Q: The target is ribosome-binding factor A from Bacillota: MNNKRINRISEEVKKALSYIISNDLKDPRISPMTSVTHVDVTGDLRYAKVYISVLGNEREKDNTIKGLESAKGFIRNEIGDKVDLRYIPEPIFQLDESIERGIYMSKLIDKVNKKDKRGSTDE

The starting antibody Fv, numbered sequentially along each chain, is: VH: QVQLVQSGAEVKKPGASVKVSCKAFGYTFTDFDIHWVRQAPGQGLEWVGWIKPKNGRTNYAQKFQGRVTMTRDTSISTAYMELSRLRSDDTAVYYCARNLGGYYALAIWGQGTMVTVSS VL: DIQMTQSPSSVSASVGDRVTIACRASESVGYSLNWYQQRPGKAPQLLIYAADALQSGVPSRFSGSGSGTDFTLTINSLQPEDFATYYCQQGNNSPLTFGGGTKLEIK

Structure prediction before any mutation:
């Protein structure tokens, strides 16, 4: 399987998952501040590594992953309806904290810019 | 009110077929899947399969492959399960059930349809 | 196929008791484990979905726990209407499979 095809499949799965999470899942444990940031499908098409951004505290993040893991069978089947694949990869949900890390770094930069060189840095 | 209403009891001979209907009320029929589950007298629950009303796709338990056909008519919000080449051990109450959005948890159940197969 | 084993197959208890029912899957189902109550002559009713989420309208004396292969349904302060048969069901893999049931009887 070449990289062009794997990348195309990953983008199609990402689109399907974004729709499914936004429209088809009714579990209150899944935060409404949840988004799919990227998807990496394995070369054998057996697994899709799904990176989830959740804006919230650690409990909200944990509950969202738990909700998504609880819905794996349904989600995998819904991907099959939306993506023309011979093999539907099993989703593996992981938190992507890069957005929150970027916000933290932006706040840190703002603190440094407002303080003179005598100031301290947080975190 | 959300509900599923099934067709009436059936008595059949071995070798015959039965077709059970399940009419949906109070929700958008194409937004959820319809599952079929049976229960032999005094026994537990056995999943038969599901149909997606949206596109007609089905998934059957291997035990019923080749004998079960699930269909739907979206114009009347009705799902059907047909079981062929009936045997006495197909005697059971057949339930239709709707999933909970985003799960294979069965939140809404029909009242059940008794199918009796006897010679 | 994932085999679902419930224990005990029956239990006798009194009103006010705390009752636990176990469900074991032959392989991991993650959190995809649901619980149903079936009263005699009635269709099953969903109690718990996704291992521990309480279905709308279900009394808070019902709770679920567990993940992977081992799950528990707990009924705190048993009421007369709780005497029924309880089933677990996994929704992770096709075919969907149910436990053999646990009959809860009044002592």
């Amino acid at each position: 399987m070449n990289n062009k095809r794997i990348n195309r499949i990953s983008e199609e799965v990402k689109k399907a998952l974004s729709y499914i999470i936004s429209n088809d899942l009714k579990d209150p444990r899944i935060s409404p501040m949840t988004s799919v940031t990227h998807v990496d499908v394995t070369g054998d098409l057996r697994y899709a590594k799904v990176y989830i951004s959740v804006l919230g505290n650690e409990r909200e993040k944990d509950n969202t992953i738990k909700g998504l893991e609880s819905a794996k069978g349904f989600i995998r089947n819904e991907i099959g309806d939306k993506v023309d694949l011979r093999y539907i990869p099993e989703p593996i949900f992981q938190l992507d904290e890069s957005i929150e890390r970027g916000i933290y770094m932006s706040k840190l930069i703002d603190k440094v810019n407002k303080k003179d060189k005598r100031g301290s840095t947080d975190e | 009110q959300v509900q599923l209403v099934q067709s009436g009891a059936e008595v059949k001979k071995p070798g015959a077929s039965v077709k059970v209907s399940c009419k949906a009320f109070g929700y958008t029929f194409t937004d959820f899947d319809i599952h079929w589950v049976r229960q032999a007298p005094g026994q537990g629950l056995e999943w038969v399969g599901w149909i997606k009303p949206k596109n007609g796709r089905t998934n059957y338990a291997q035990k019923f492959q080749g004998r079960v056909t699930m269909t739907r008519d979206t114009s009347i919000s009705t799902a059907y399960m047909e079981l062929s080449r009936l045997r006495s051990d197909d005697t059971a109450v057949y339930y239709c059930a709707r999933n909970l959005g985003g799960y294979y948890a069965l939140a809404i159940w029909g009242q059940g349809t008794m199918v009796t197969v006897s010679s | 196929d994932i085999q679902m084993t419930q224990s005990p197959s029956s239990v006798s208890a009194s009103v006010g008791d705390r009752v636990t029912i176990a469900c074991r899957a032959s392989e991991s189902v993650g959190y995809s484990l649901n619980w149903y109550q079936q009263r005699p002559g009635k269709a099953p009713q969903l109690l718990i979905y996704a291992a521990d989420a309480l279905q709308s309208g279900v009394p808070s004396r019902f709770s679920g726990s567990g993940s992977g292969t081992d799950f528990t349904l707990t009924i705190n302060s048993l009421q007369p209407e709780d005497f029924a048969t309880y089933y677990c069901q996994q929704g992770n893999n096709s075919p969907l499979t149910f436990g053999g049931g646990t009959k809860l009887e009044i002592k």

A: Every structure and binding outcome here is a computer prediction, and none is a measurement.

Q: What does VH G102L do together with VL D52Y?

A: VH G102, in CDR-H3, grazes target D24, L25, A71 and F74, while VL D52, in CDR-L2, forms salt bridges with target R29 and K66. The pair is predicted to be harmful, so the starting design remains the parent. The mutant has no reliable pose. Leucine may crowd a tight spot, and tyrosine lacks the charge for those bridges, but either mutation could be responsible.

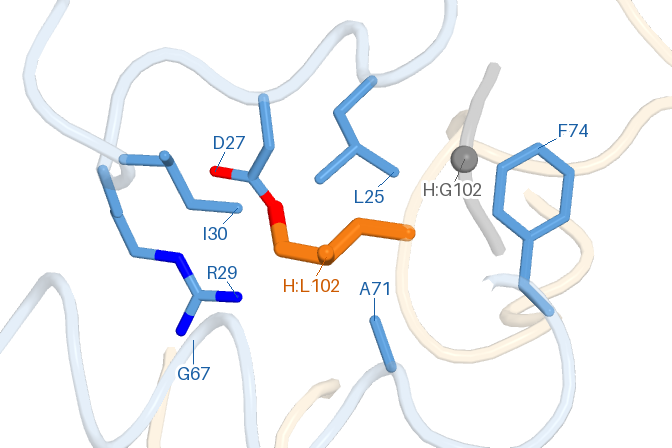
VH G102L is shown near target L25, A71 and F74, with the old side chain gray, the new one orange and target residues blue. The close-ups each come from a single predicted structure, whose polar contacts are dashed; the text counts only contacts that most of the models share.

Q: What about VL Y49F?

A: This framework tyrosine has no consistent contact with the target. Removing its hydroxyl is predicted to be harmless but no gain, and the parent stays. The phenylalanine brushes target R29, while VL D52 loses its salt bridge to that arginine, suggesting that this particular bridge is dispensable.

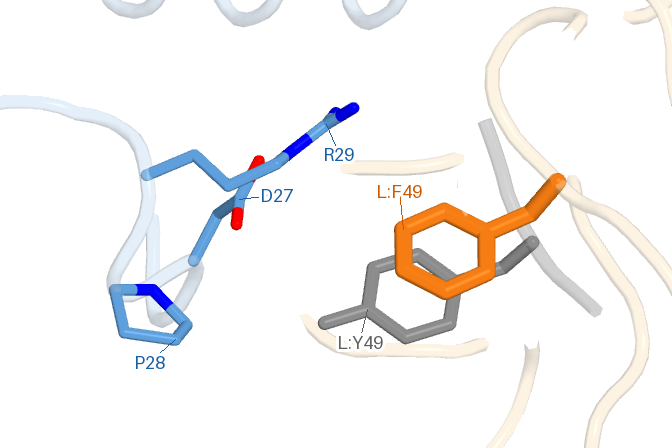
VL Y49F is shown beside target D27, P28 and R29.

Q: How do VH Y104N and VL A53M fare?

A: VH Y104 lies against target G73 and F74 and hydrogen bonds to N77, whereas VL A53 makes no lasting contact. Together the mutations are predicted to be helpful, and this mutant becomes the parent. VH N104 still touches target F74, and VL M53 reaches target R29. CDR-H2 also gains contacts: VH K52 with target N77, VH R57 with target G80, and a salt bridge from VH K54 to target D81. The smaller asparagine may let the antibody settle differently, or methionine may usefully cover the arginine's hydrocarbon stem. Neither can be credited alone.

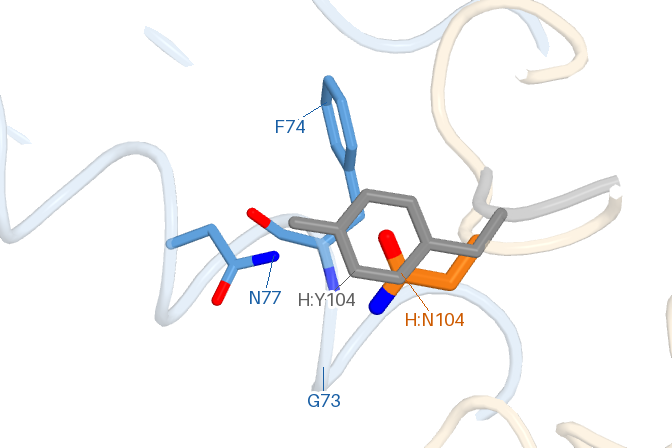
VH Y104N is shown with target G73, F74 and N77.

Q: And VH W50Q with VL S32M?

A: VH W50 rests against target N77, and VL S32 hydrogen bonds to the backbone of target S70. This combination is predicted to be very harmful and is dropped. No dependable pose emerges. Losing the broad tryptophan surface could matter, as could forcing methionine into a space suited to serine.

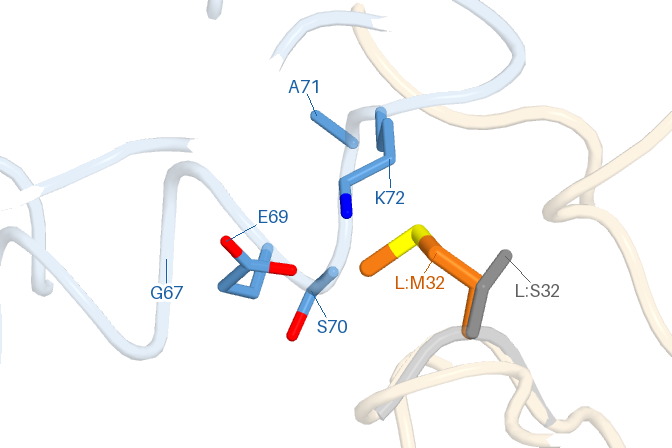
VL S32M is overlaid on the parent's pose near target E69, S70 and A71.

Q: What happens with VH N104F and VL A50Q?

A: VH N104 contacts target F74, and VL A50 lightly touches target R29 and S70. The parent is kept, because these mutations are predicted to be very harmful. The mutant cannot be placed with confidence. Both side chains grow, so crowding at either site is plausible.

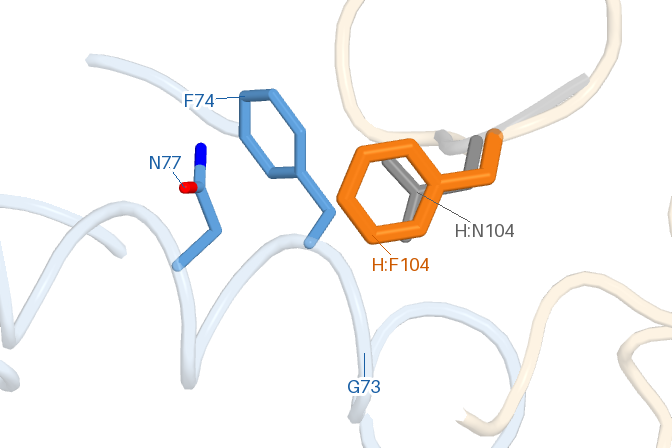
VH N104F appears beside target G73, F74 and N77.

Q: What does VL G30F do?

A: This CDR-L1 glycine has no stable contact with the target. Phenylalanine here is predicted to be very helpful and is carried forward. Its ring lies against target E69 and K72. Although both have charged tips, their stems are hydrocarbon, and the ring probably covers surface that glycine leaves exposed.

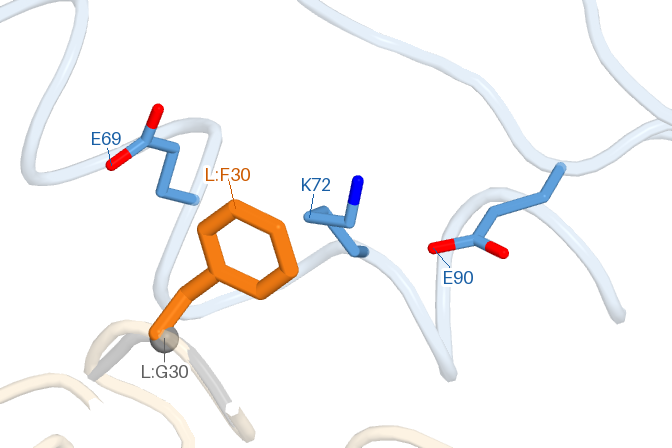
VL G30F is shown with target E69, K72 and E90.

Q: How about VH R57Y plus VL G91A?

A: VH R57 hydrogen bonds to the backbone of target N77, leans on G80 and D81, and forms a salt bridge with D81. VL G91 skims target G73 and F74. Predicted to be very harmful, the pair is set aside. The tyrosine retains only packing against target D81, the alanine grazes target G73, and VH K52 also loses its bridge to D81. New hydrogen bonds from VL S32 to the target backbone at E69 and S70 apparently cannot compensate. Lost charge pairing is a likely cause, though the alanine may contribute.

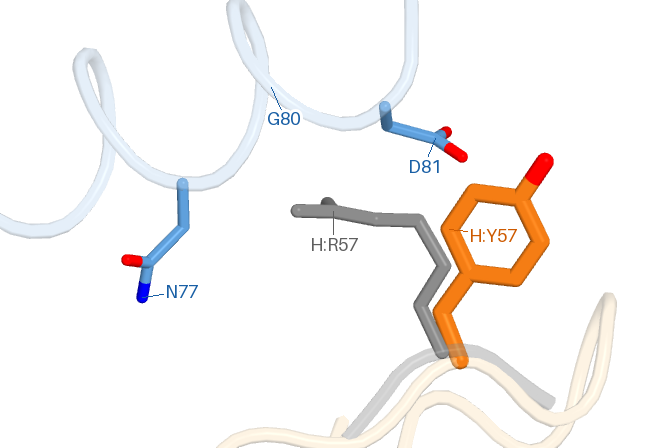
VH R57Y is shown near target N77, G80 and D81.

Q: And VH R57K by itself?

A: It replaces the same arginine, which touches target N77, G80 and D81, with another positive residue. The swap is predicted to be harmful, so arginine stays. Lysine makes only a hydrogen bond to the backbone of target G80, and VH K52 again loses its bridge to target D81, although VL S32 gains a bond to the target S70 backbone. Charge alone seems insufficient: arginine's flat, branched tip can pack and donate several hydrogen bonds at once.

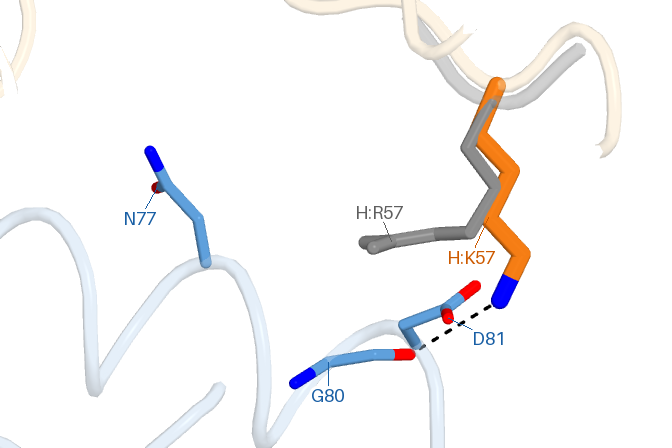
VH R57K is shown near target N77, G80 and D81.

Q: What comes of VL Y31I?

A: VL Y31 spreads across target K66, E69 and S70. Isoleucine is predicted to be very harmful here and is not adopted. With no trustworthy pose the reason is uncertain, but a short, branched side chain probably cannot span the stretch of helix that the ring covers.

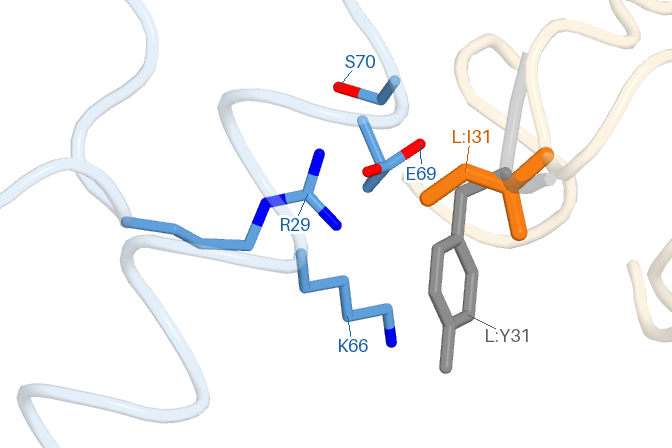
VL Y31I appears with target R29, K66, E69 and S70.

Q: How does VH G101Q fare?

A: VH G101 only just reaches target K26. The mutation is predicted to be helpful, and the mutant takes over as parent. Glutamine lies against that lysine, so its extra length probably turns a glancing contact into useful packing.

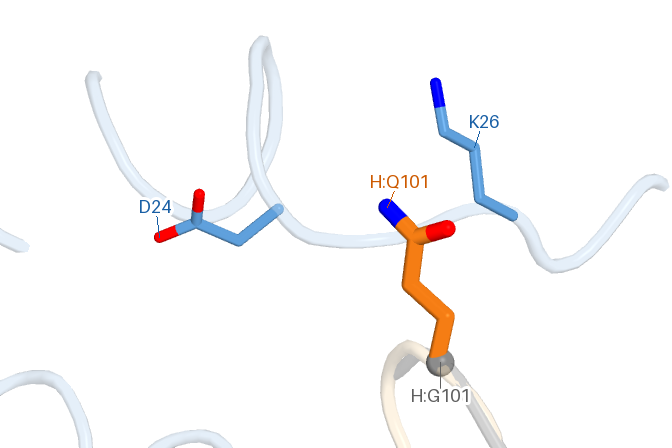
VH G101Q is shown beside target D24 and K26.

Q: What about VL N92S?

A: VL N92, in CDR-L3, sits against target K72. Serine is predicted to be harmless, with no advantage, so asparagine remains. The serine hydrogen bonds to that lysine through both backbone and side chain, and VL S32 gains a bond to the target S70 backbone. These polar contacts may roughly balance the lost packing.

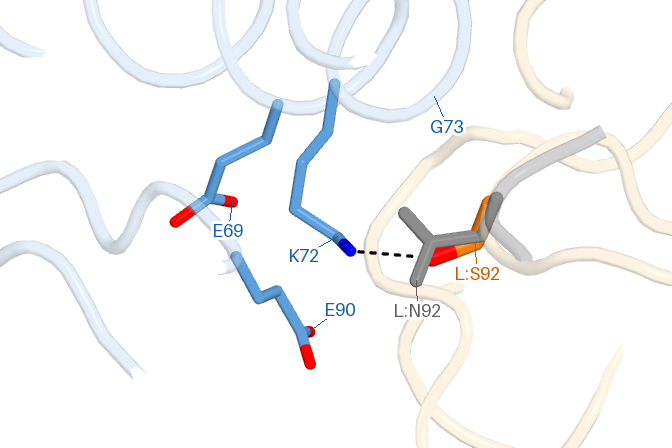
VL N92S is shown with target E69, K72, G73 and E90.

Q: What does VL F30N do?

A: It removes the ring covering target E69 and K72. That is predicted to be harmful, and the parent keeps phenylalanine. Asparagine still touches target E69, but neither it nor VL N92 now packs against target K72. A broad side chain seems necessary to engage both target residues.

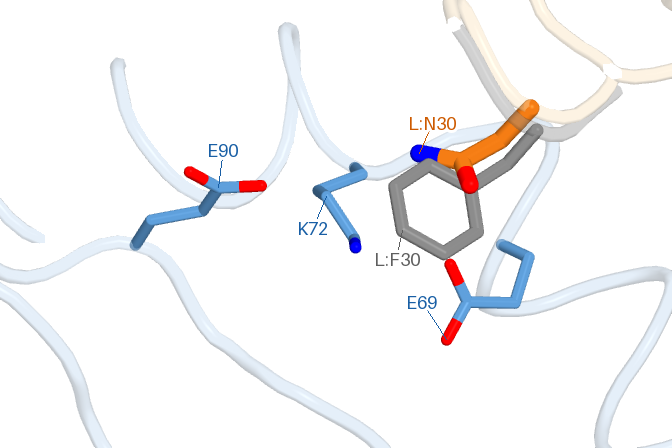
VL F30N is shown near target E69, K72 and E90.

Q: And VH K52R combined with VH N104Y?

A: VH K52 lies against target N77 and D81 and forms salt bridges with E78 and D81, while VH N104 touches target F74. The combination is predicted to be harmful and is left behind. Yet arginine keeps the lysine's contacts and adds a hydrogen bond to the target N77 backbone, and the restored tyrosine covers target G73, F74 and N77, hydrogen bonding to the last. VL S32 also engages target S70, and VH D33 no longer sits close to the like charge of target E78. The contacts do not explain this result.

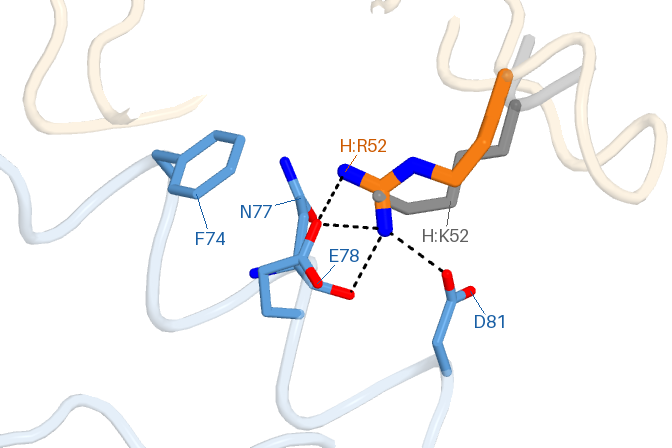
VH K52R appears among target F74, N77, E78 and D81.

Q: What happens with VH Y103L?

A: VH Y103 hydrogen bonds to target D27 and rests on D27 and S70. Leucine is predicted to be harmless, leaving things about level, and the parent is unchanged. It nestles against target S70 and A71, while VL S32 gains packing and a backbone hydrogen bond at target S70. These may offset the lost D27 contacts.

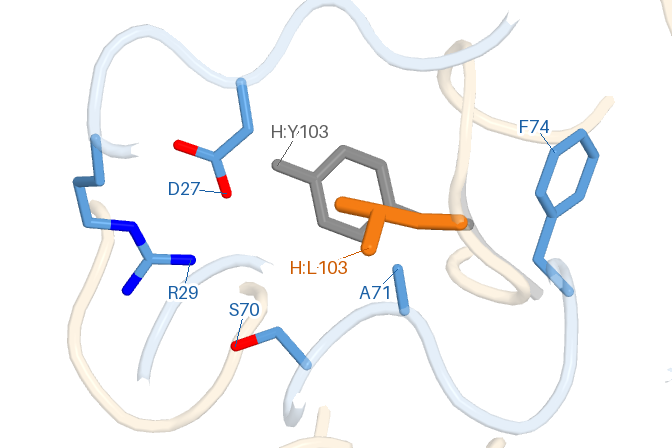
VH Y103L is shown with target D27, S70 and A71.

Q: How about VL F30Y with VL S32A?

A: VL F30 covers target E69 and K72, and in this parent VL S32 only brushes target E69 and S70. The pair is predicted to be harmless but brings no benefit, so it is not retained. Tyrosine preserves the ring's contacts, and alanine sits against target S70. Each probably fits because it is close in size to the residue it replaces.

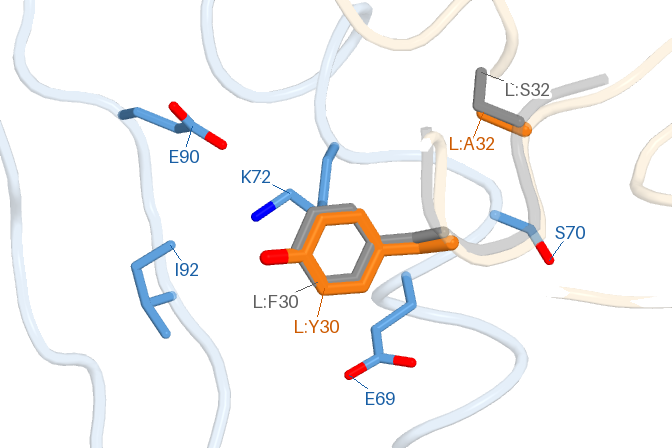
VL F30Y and VL S32A are shown beside target E69, S70 and K72.

Q: What does VL A50D do?

A: VL A50 makes glancing contact with target R29 and S70. Aspartate there is predicted to be very harmful, so alanine stays. No reliable pose is available to show why. Despite the nearby target arginine, the site may be too tight for a larger polar group, which would also fit the mutant containing VL A50Q.

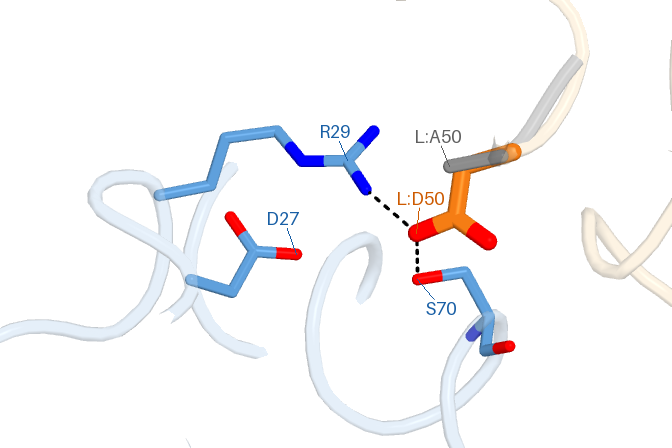
VL A50D is shown near target D27, R29 and S70.

Q: Which design comes out best overall?

A: The one carrying VH G101Q, VH Y104N, VL G30F and VL A53M. Together these are predicted to be very helpful relative to the start, and the interface is modelled with confidence. Its sequence is: VH: QVQLVQSGAEVKKPGASVKVSCKAFGYTFTDFDIHWVRQAPGQGLEWVGWIKPKNGRTNYAQKFQGRVTMTRDTSISTAYMELSRLRSDDTAVYYCARNLQGYNALAIWGQGTMVTVSS VL: DIQMTQSPSSVSASVGDRVTIACRASESVFYSLNWYQQRPGKAPQLLIYAADMLQSGVPSRFSGSGSGTDFTLTINSLQPEDFATYYCQQGNNSPLTFGGGTKLEIK

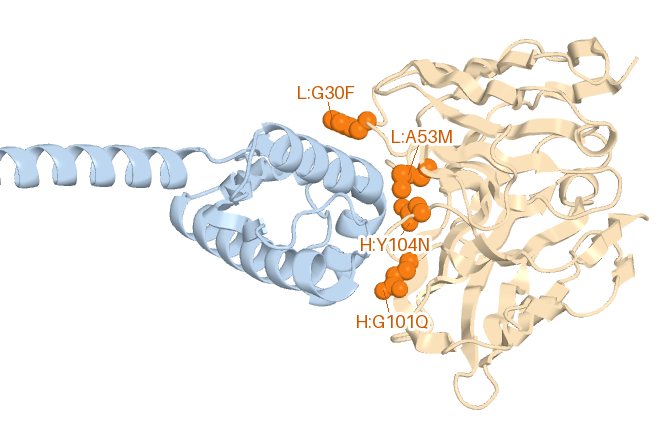
The whole final complex is shown with the target pale blue, the antibody pale orange and side chains that differ from the start as orange spheres.

Q: What does this target want from a binder?

A: The predictions favor aromatic rings along the target helix from K66 to K72: tyrosine at VL 31, and phenylalanine or probably tyrosine at VL 30. Around target N77, E78 and D81, they favor the positive pair VH K52 and R57, with arginine specifically at 57, supported by VH W50 packing and a VH N55 hydrogen bond.

At the target's K26 to R29 loop, glutamine is preferred over glycine at VH 101, while VH 103 accepts tyrosine or leucine. VL M53 on target R29 and VH N104 on target F74 are favored as a pair, and the best design keeps the negative VL D52 facing target R29 and K66.

The predictions argue against removing the CDR-L1 rings, replacing VH R57 or putting aspartate at VL 50. More tentatively, since the evidence comes from double mutants, they favor keeping VH 102, VL 32 and VL 91 small.